Mutating a nanobody against a DUF86 domain-containing protein

The nanobody covers a mostly helical surface of its target, a bacterial DUF86 domain-containing protein. The site combines a hydrophobic patch with lysines, an arginine and several histidines, and takes in a few loop residues.

Target sequence: MSKNYTKQDSIILNLQRACEACIDLAMHIVAEQKFGLPQHSRDAFSLLEEHGVISSAVSKKMKAMVGFRNIAVHDYQQLNLGILQAIVEHHLDDFKQFTKAILDYAKKNS

Starting nanobody: QVQLQESGGGLVQAGGSLRLSCAASGSSIEDLVVGWYRQAPGKQREFVAISIGDTTGYAGSVKGRFTISRDNAKNTVYLQMNSLEPEDTAVYYCNVNDDQQSYWGQGTQVTVSA

Predicted structure:
Amino acid sequence: MSKNYTKQDSIILNLQRACEACIDLAMHIVAEQKFGLPQHSRDAFSLLEEHGVISSAVSKKMKAMVGFRNIAVHDYQQLNLGILQAIVEHHLDDFKQFTKAILDYAKKNS
Amino acid sequence: QVQLQESGGGLVQAGGSLRLSCAASGSSIEDLVVGWYRQAPGKQREFVAISIGDTTGYAGSVKGRFTISRDNAKNTVYLQMNSLEPEDTAVYYCNVNDDQQSYWGQGTQVTVSA
């Protein structure tokens, strides 16, 4: 890769954007439905799970990816590009599963 | 706040095995990202292993020889190190990440003699 810095930055930026979008969506639903008062993003996913919006499997995957975003954004000197890329690529479907669960919930409540 | 305590390091001959443990306290690590890093004298800290959800990842230099695992009931992370080589000599650090912070242990020394 002749532009490894650019590719790494793009992967981190896309991971950050995906996680923030999912966090914002989770927080929005929790607030709108009055499910509780989350202290952290992980709490928002737990509240969605508790109220049946997302499954336990989806909740765990989202919590893990948000934790990994923290590593990638704040401690990325500790990871190499190959590991970063492999984890992100392996877990891209996790974001799709979350989005589908939210869309299904929205259809039922619209 | 998560607090981490590594143990299990020591001196071992090349070809030998060690199991590192990292006991966590303060909060459960069940849904958190856990990992191991190492730092040899005069070198930058480098990634060794990571566990995220159902996925594990390894540095190329340790793949097939090291295994990360965890026991959520004991709130503990492990690194099984087999077929150790002198180049594995380093201080090994346990790492845990939640959505807010990165937590590090104090490290445990592993020395592999020829």

Numbering runs sequentially along each chain and follows no antibody scheme. At the start, the binder's CDR1 pairs with target Lys60 and Lys63, CDR2 lies against target Phe68 and Ile87, and CDR3 reaches target His40, Ser41 and Arg42. All structures and binding effects here are computed, with no experimental measurement behind them. Every mutation is in the binder, and each design is made from and compared with the best so far, called the reference.

1. Does D99N favour binding or disfavour it? The prediction disfavours it. In the reference, Asp99 of CDR3 hydrogen-bonds to target Ser41 and to the backbone of Ser41 and Arg42, while resting against target Arg42 and Val66. Asparagine is similar in size but uncharged, which may suit this polar site less well. The mutant cannot be placed reliably on the target, so its contacts are unknown. Asp99 stays.

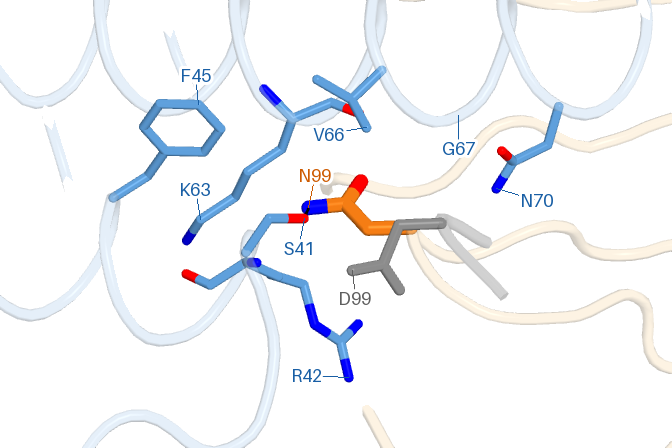
D99N is shown near target Ser41, Arg42 and Val66, with the old side chain gray, the new one orange and target residues blue. These views use one predicted model apiece and draw its polar contacts as dashes; the text follows the consensus of the predictions, so the two can differ.

2. What's the likely effect of D99W? Likely a large loss in binding. Again, no trustworthy bound arrangement emerges. A bulky indole presumably cannot reproduce the hydrogen bonds that the small carboxylate makes with target Ser41 and Arg42. The reference is unchanged.

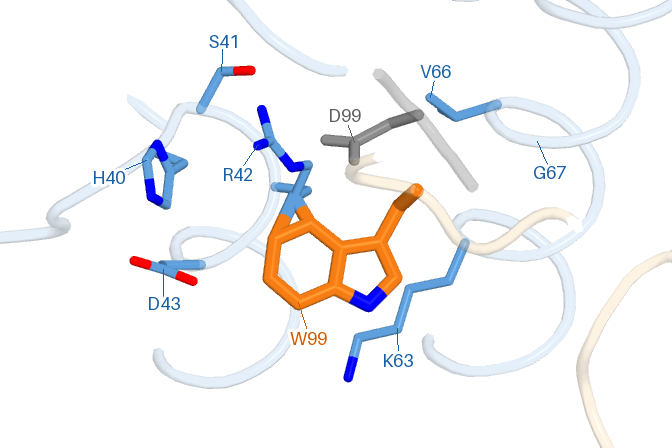
D99W is shown with target His40, Ser41, Arg42 and Val66.

3. Does G53F+Q101R hurt binding? No, predicted binding is essentially unchanged. In CDR2, Gly53 only grazes target Ala64, whereas phenylalanine leans on target Lys61. In CDR3, Gln101 brushes target Asn70, and arginine finds no lasting partner. Binder Arg45 and Phe47 gain backbone hydrogen bonds to target Gln78, and binder Thr55 shifts its packing from target His91 to Ile87. These changes bring no evident net benefit, and neither mutation is kept.

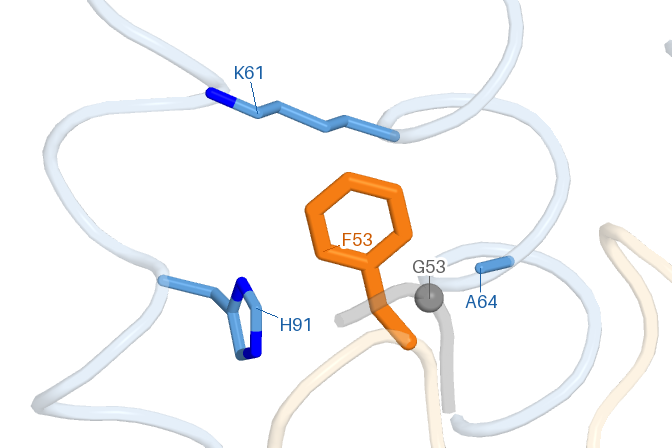
G53F is shown with target Lys61, Ala64 and His91.

4. Does G53I damage binding to the target? It doesn't; predicted binding improves. Where glycine offers no side chain, isoleucine reaches from CDR2 to target Lys61, Ala64, Met65 and His91. Its branched aliphatic shape probably fills this space better than the flat phenylalanine ring, which engages only target Lys61 in design 3. This design becomes the reference.

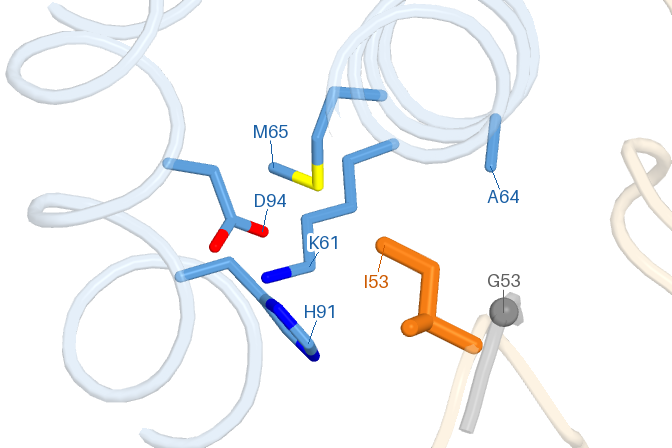
G53I is shown with target Lys61, Ala64, Met65 and His91.

5. Is T55L a gain-of-affinity substitution? No, it is predicted to reduce affinity. Thr55 of CDR2 touches target Ile87 and hydrogen-bonds to target His91. Leucine lies against target Ile87 and His90 but has no hydroxyl to make that bond. Packing also disappears between binder Glu30 and target Lys60, and between binder Ile53 and target Met65. A small polar residue seems to suit this position better than added hydrophobic bulk, and the mutation is dropped.

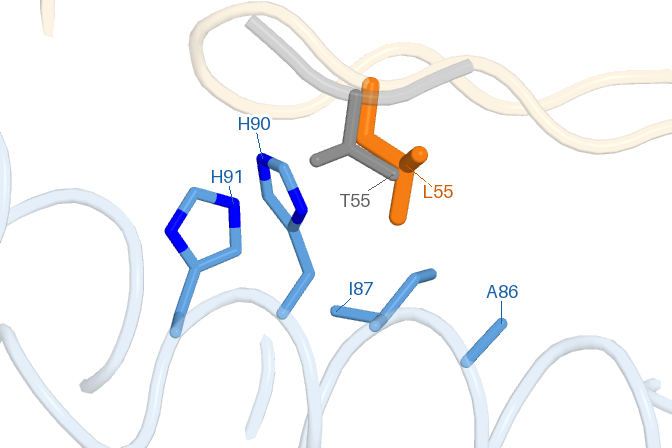
T55L is shown with target Ile87, His90 and His91.

6. Does I52V favour binding or disfavour it? The prediction favours it. Ile52 of CDR2 contacts target Ala64, Met65, Phe68 and Ile87. Valine, one carbon smaller, keeps only the last two, while binder Asp54 gains a hydrogen bond to target His91. Since binder Ile53 already covers target Ala64 and Met65, trimming its neighbour may let the loop settle at little cost. Val52 joins Ile53 in the reference.

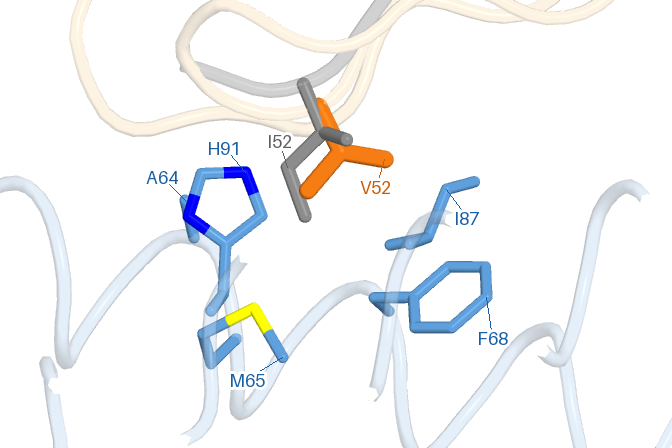
I52V is shown with target Ala64, Met65, Phe68 and Ile87.

7. What's the likely effect of N97Q? Likely a gain in binding. Asn97 of CDR3 rests on target Ile71, and glutamine reaches target Gly67 as well. Glycine leaves the helix surface open, and the extra methylene plausibly helps cover it. Binder Ile50 also gains contact with target Ile71, although framework Tyr37 loses its contact with target Gln78. Gln97 is carried forward.

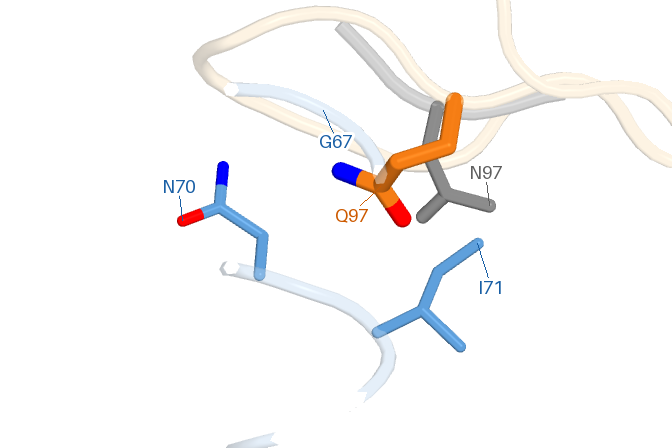
N97Q is shown with target Gly67, Asn70 and Ile71.

8. Does L32R+I50T hurt binding? No, modelled binding stays about the same. Leu32 of CDR1 hardly meets target Arg42, and arginine puts a second positive charge near it. In CDR2, Ile50 sits against target Phe68, Ile71 and Leu79, whereas threonine only skims target Ile83 and Ile87. Both changes look unfavourable, so the contacts do not explain the result. Neither is kept.

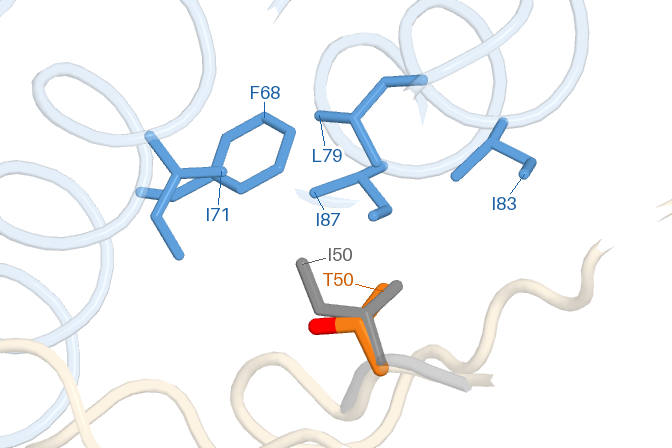
I50T is shown with target Phe68, Ile71, Leu79, Ile83 and Ile87.

9. Does E30Q+Q100A damage binding to the target? It does; predicted binding suffers greatly. Glu30 of CDR1 forms a salt bridge with target Lys60, which neutral glutamine scarcely contacts. In CDR3, alanine still touches target His40 but loses the hydrogen bond made by Gln100. New packing of binder Val33 on target Ala64, and of binder Gln97 on target Asn70, evidently fails to compensate. Either lost polar interaction could be responsible, or both, and the pair is discarded.

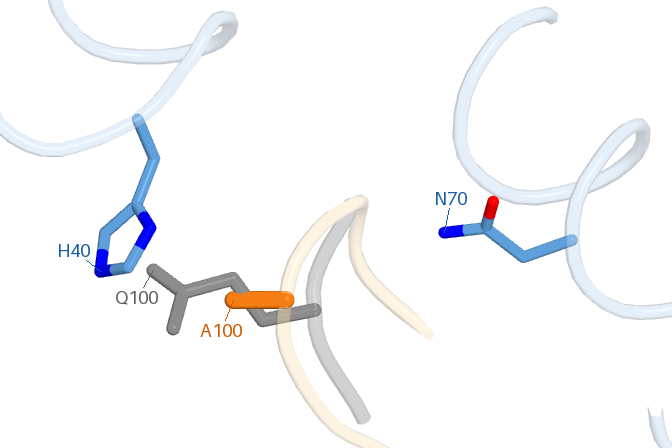
Q100A is shown with target His40 and Asn70.

10. Is D31L a gain-of-affinity substitution? No, it sharply reduces predicted affinity. Asp31 of CDR1 forms salt bridges with target Arg42 and Lys63, makes a backbone hydrogen bond to that arginine, and lies against target Lys60 and Lys63. Leucine retains only the contact with target Lys60. The likely cause is the removal of a negative charge from between two positive ones. Asp31 stays.

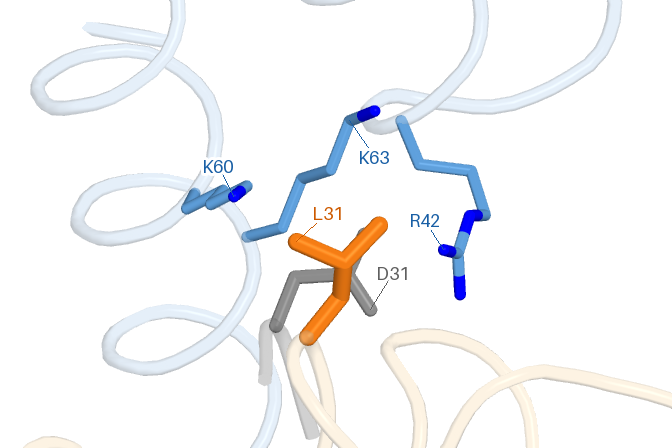
D31L is shown with target Arg42, Lys60 and Lys63.

11. Does V52I favour binding or disfavour it? The prediction disfavours it. Restoring isoleucine in CDR2 recovers contact with target Ala64 and Met65, but this position loses its backbone hydrogen bond to target His91, and binder Ile50 loses contact with target Ile71. As in design 6, the larger side chain touches more residues yet appears to seat the loop less well. Val52 remains.

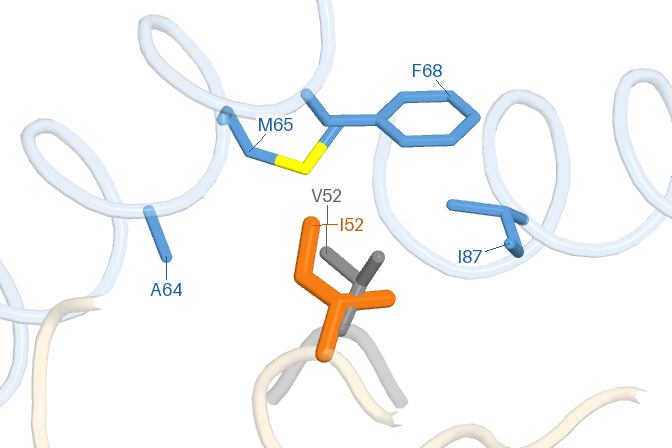
V52I is shown with target Ala64, Met65, Phe68 and Ile87.

12. What's the likely effect of D99G? Likely a large loss in binding. Glycine keeps this CDR3 position's backbone hydrogen bond to target Asn70 but gives up every contact with target Ser41, Arg42 and Val66. Backbone hydrogen bonds from binder Val52 to target His91 and binder Asp98 to target Asn70 also vanish, despite some new packing elsewhere. With asparagine, tryptophan and glycine all faring worse, the carboxylate itself appears important. The reference stands.

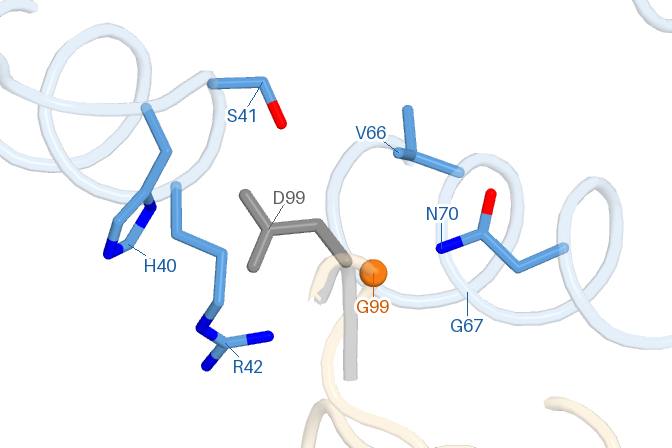
D99G is shown with target Ser41, Arg42, Val66 and Asn70.

13. Does Q97N+D99E hurt binding? Yes, it is predicted to. In CDR3, Asn97 keeps target Ile71 but no longer reaches Gly67. Glu99 preserves the charge, the packing and the hydrogen bond to the backbone of target Arg42, but loses both bonds to target Ser41, perhaps because it is too long. Binder Asp98 also loses its backbone bond to target Asn70. Because Q97N undoes an earlier gain, glutamate's share of the loss is uncertain. Neither mutation is kept.

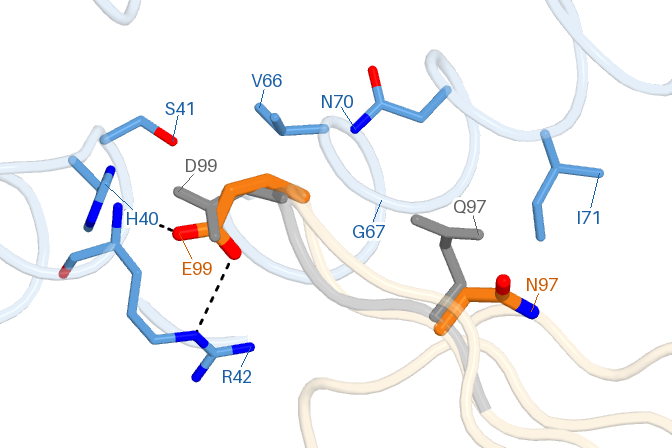
Q97N+D99E is shown with target Ser41, Arg42, Gly67 and Ile71.

14. Does I53M+Y58V damage binding to the target? It doesn't; computed binding is stable. In CDR2, methionine keeps contact with target Lys61, Ala64 and His91 while trading Met65 for Lys60. Binder position 58 only grazes target Ile83, whether it holds tyrosine or valine. One aliphatic side chain seems able to stand in for another at position 53, but with no clear gain the reference is retained.

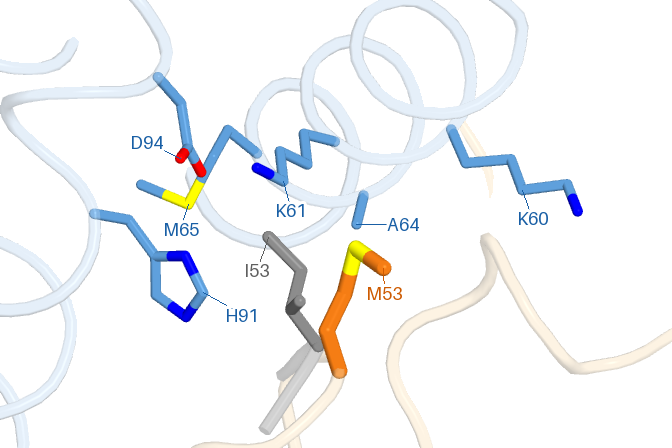
I53M is shown with target Lys60, Lys61, Ala64, Met65 and His91.

15. Does V52I+I53F raise affinity? No, predicted affinity falls steeply. In CDR2, position 52 gains target Ala64 but loses target Phe68 and its backbone bond to target His91, while position 53 loses target Met65. In CDR1, Asp31 loses its salt bridge to target Arg42 and its packing against target Lys63, and Glu30 packs no longer against target Lys60. Binder Asp98 gains a salt bridge to target Arg42. V52I alone is already unfavourable, and a rigid ring beside it may crowd the loop enough to disturb CDR1. Both mutations are dropped.

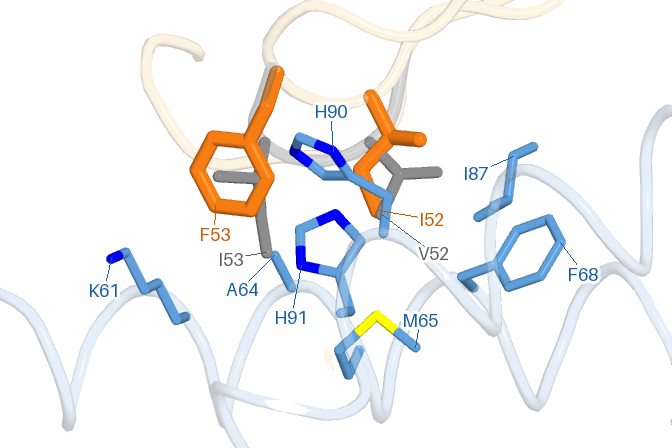
V52I+I53F is shown with target Lys61, Ala64, Met65, Phe68, Ile87 and His91.

16. Does S27Q favour binding or disfavour it? Neither, the prediction suggests. Serine and glutamine at this CDR1 position both make only glancing contact with target Arg42, so it is probably too peripheral for the swap to matter. Binder Gln97 gains contact with target Asn70 to no apparent effect. Ser27 stays.

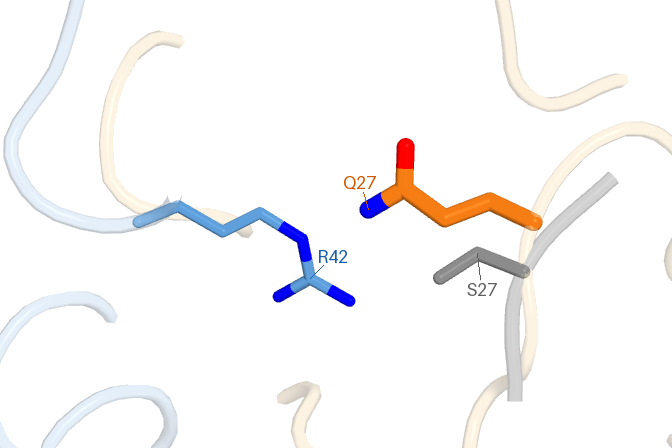
S27Q is shown with target Arg42.

17. What's the likely effect of L32K+T55S? Likely a gain in binding. In CDR2, serine gives up threonine's contact with target Ile87 but keeps the hydrogen bond to target His91. In CDR1, lysine brings a like charge close to target Arg42, which leucine hardly touches. Binder Asp99 gains a salt bridge to that arginine, while backbone bonds from binder Arg45 to target Gln78 and binder Val52 to target His91 are lost. The new salt bridge may outweigh these costs, but neither mutation can be credited alone. Both are kept.

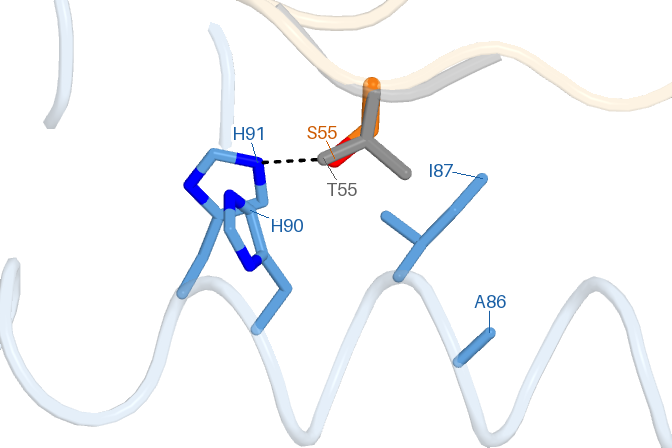
T55S is shown with target Ile87, His90 and His91.

Design 17 is the best overall. It carries L32K+I52V+G53I+T55S+N97Q, has a confidently modelled interface, and is predicted to bind far better than the starting nanobody.

Final sequence: QVQLQESGGGLVQAGGSLRLSCAASGSSIEDKVVGWYRQAPGKQREFVAISVIDSTGYAGSVKGRFTISRDNAKNTVYLQMNSLEPEDTAVYYCNVQDDQQSYWGQGTQVTVSA

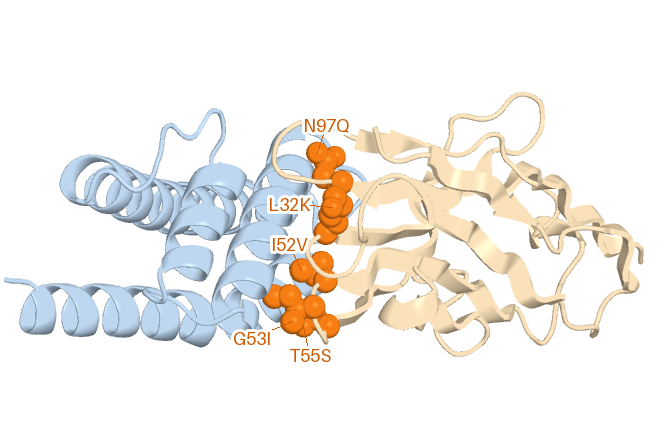
The whole final complex is shown with the target pale blue, the binder pale orange and the side chains that differ from the start as orange spheres.

Against this target, the predictions favour acidic side chains facing the basic part of the site. Binder Asp31 pairs with target Arg42 and Lys63, and binder Asp99 engages target Ser41 and Arg42. Binder Glu30 and Gln100, which meet target Lys60 and His40 respectively, also look worth preserving, although they are only tested together.

On the hydrophobic patch, the predictions favour closely fitted side chains: valine at binder position 52 against target Phe68 and Ile87, isoleucine or perhaps methionine at 53, and glutamine at 97 across target Gly67 and Ile71. Binder Val33, Phe47 and Ile50 complete this surface, though none is tested alone. Position 55 does best with a small hydroxyl-bearing residue facing target His91, and the gain with serine there is seen only alongside binder Lys32.

The predictions argue against removing either key aspartate, putting leucine at binder position 55, or enlarging Val52 to isoleucine, especially beside a phenylalanine at 53.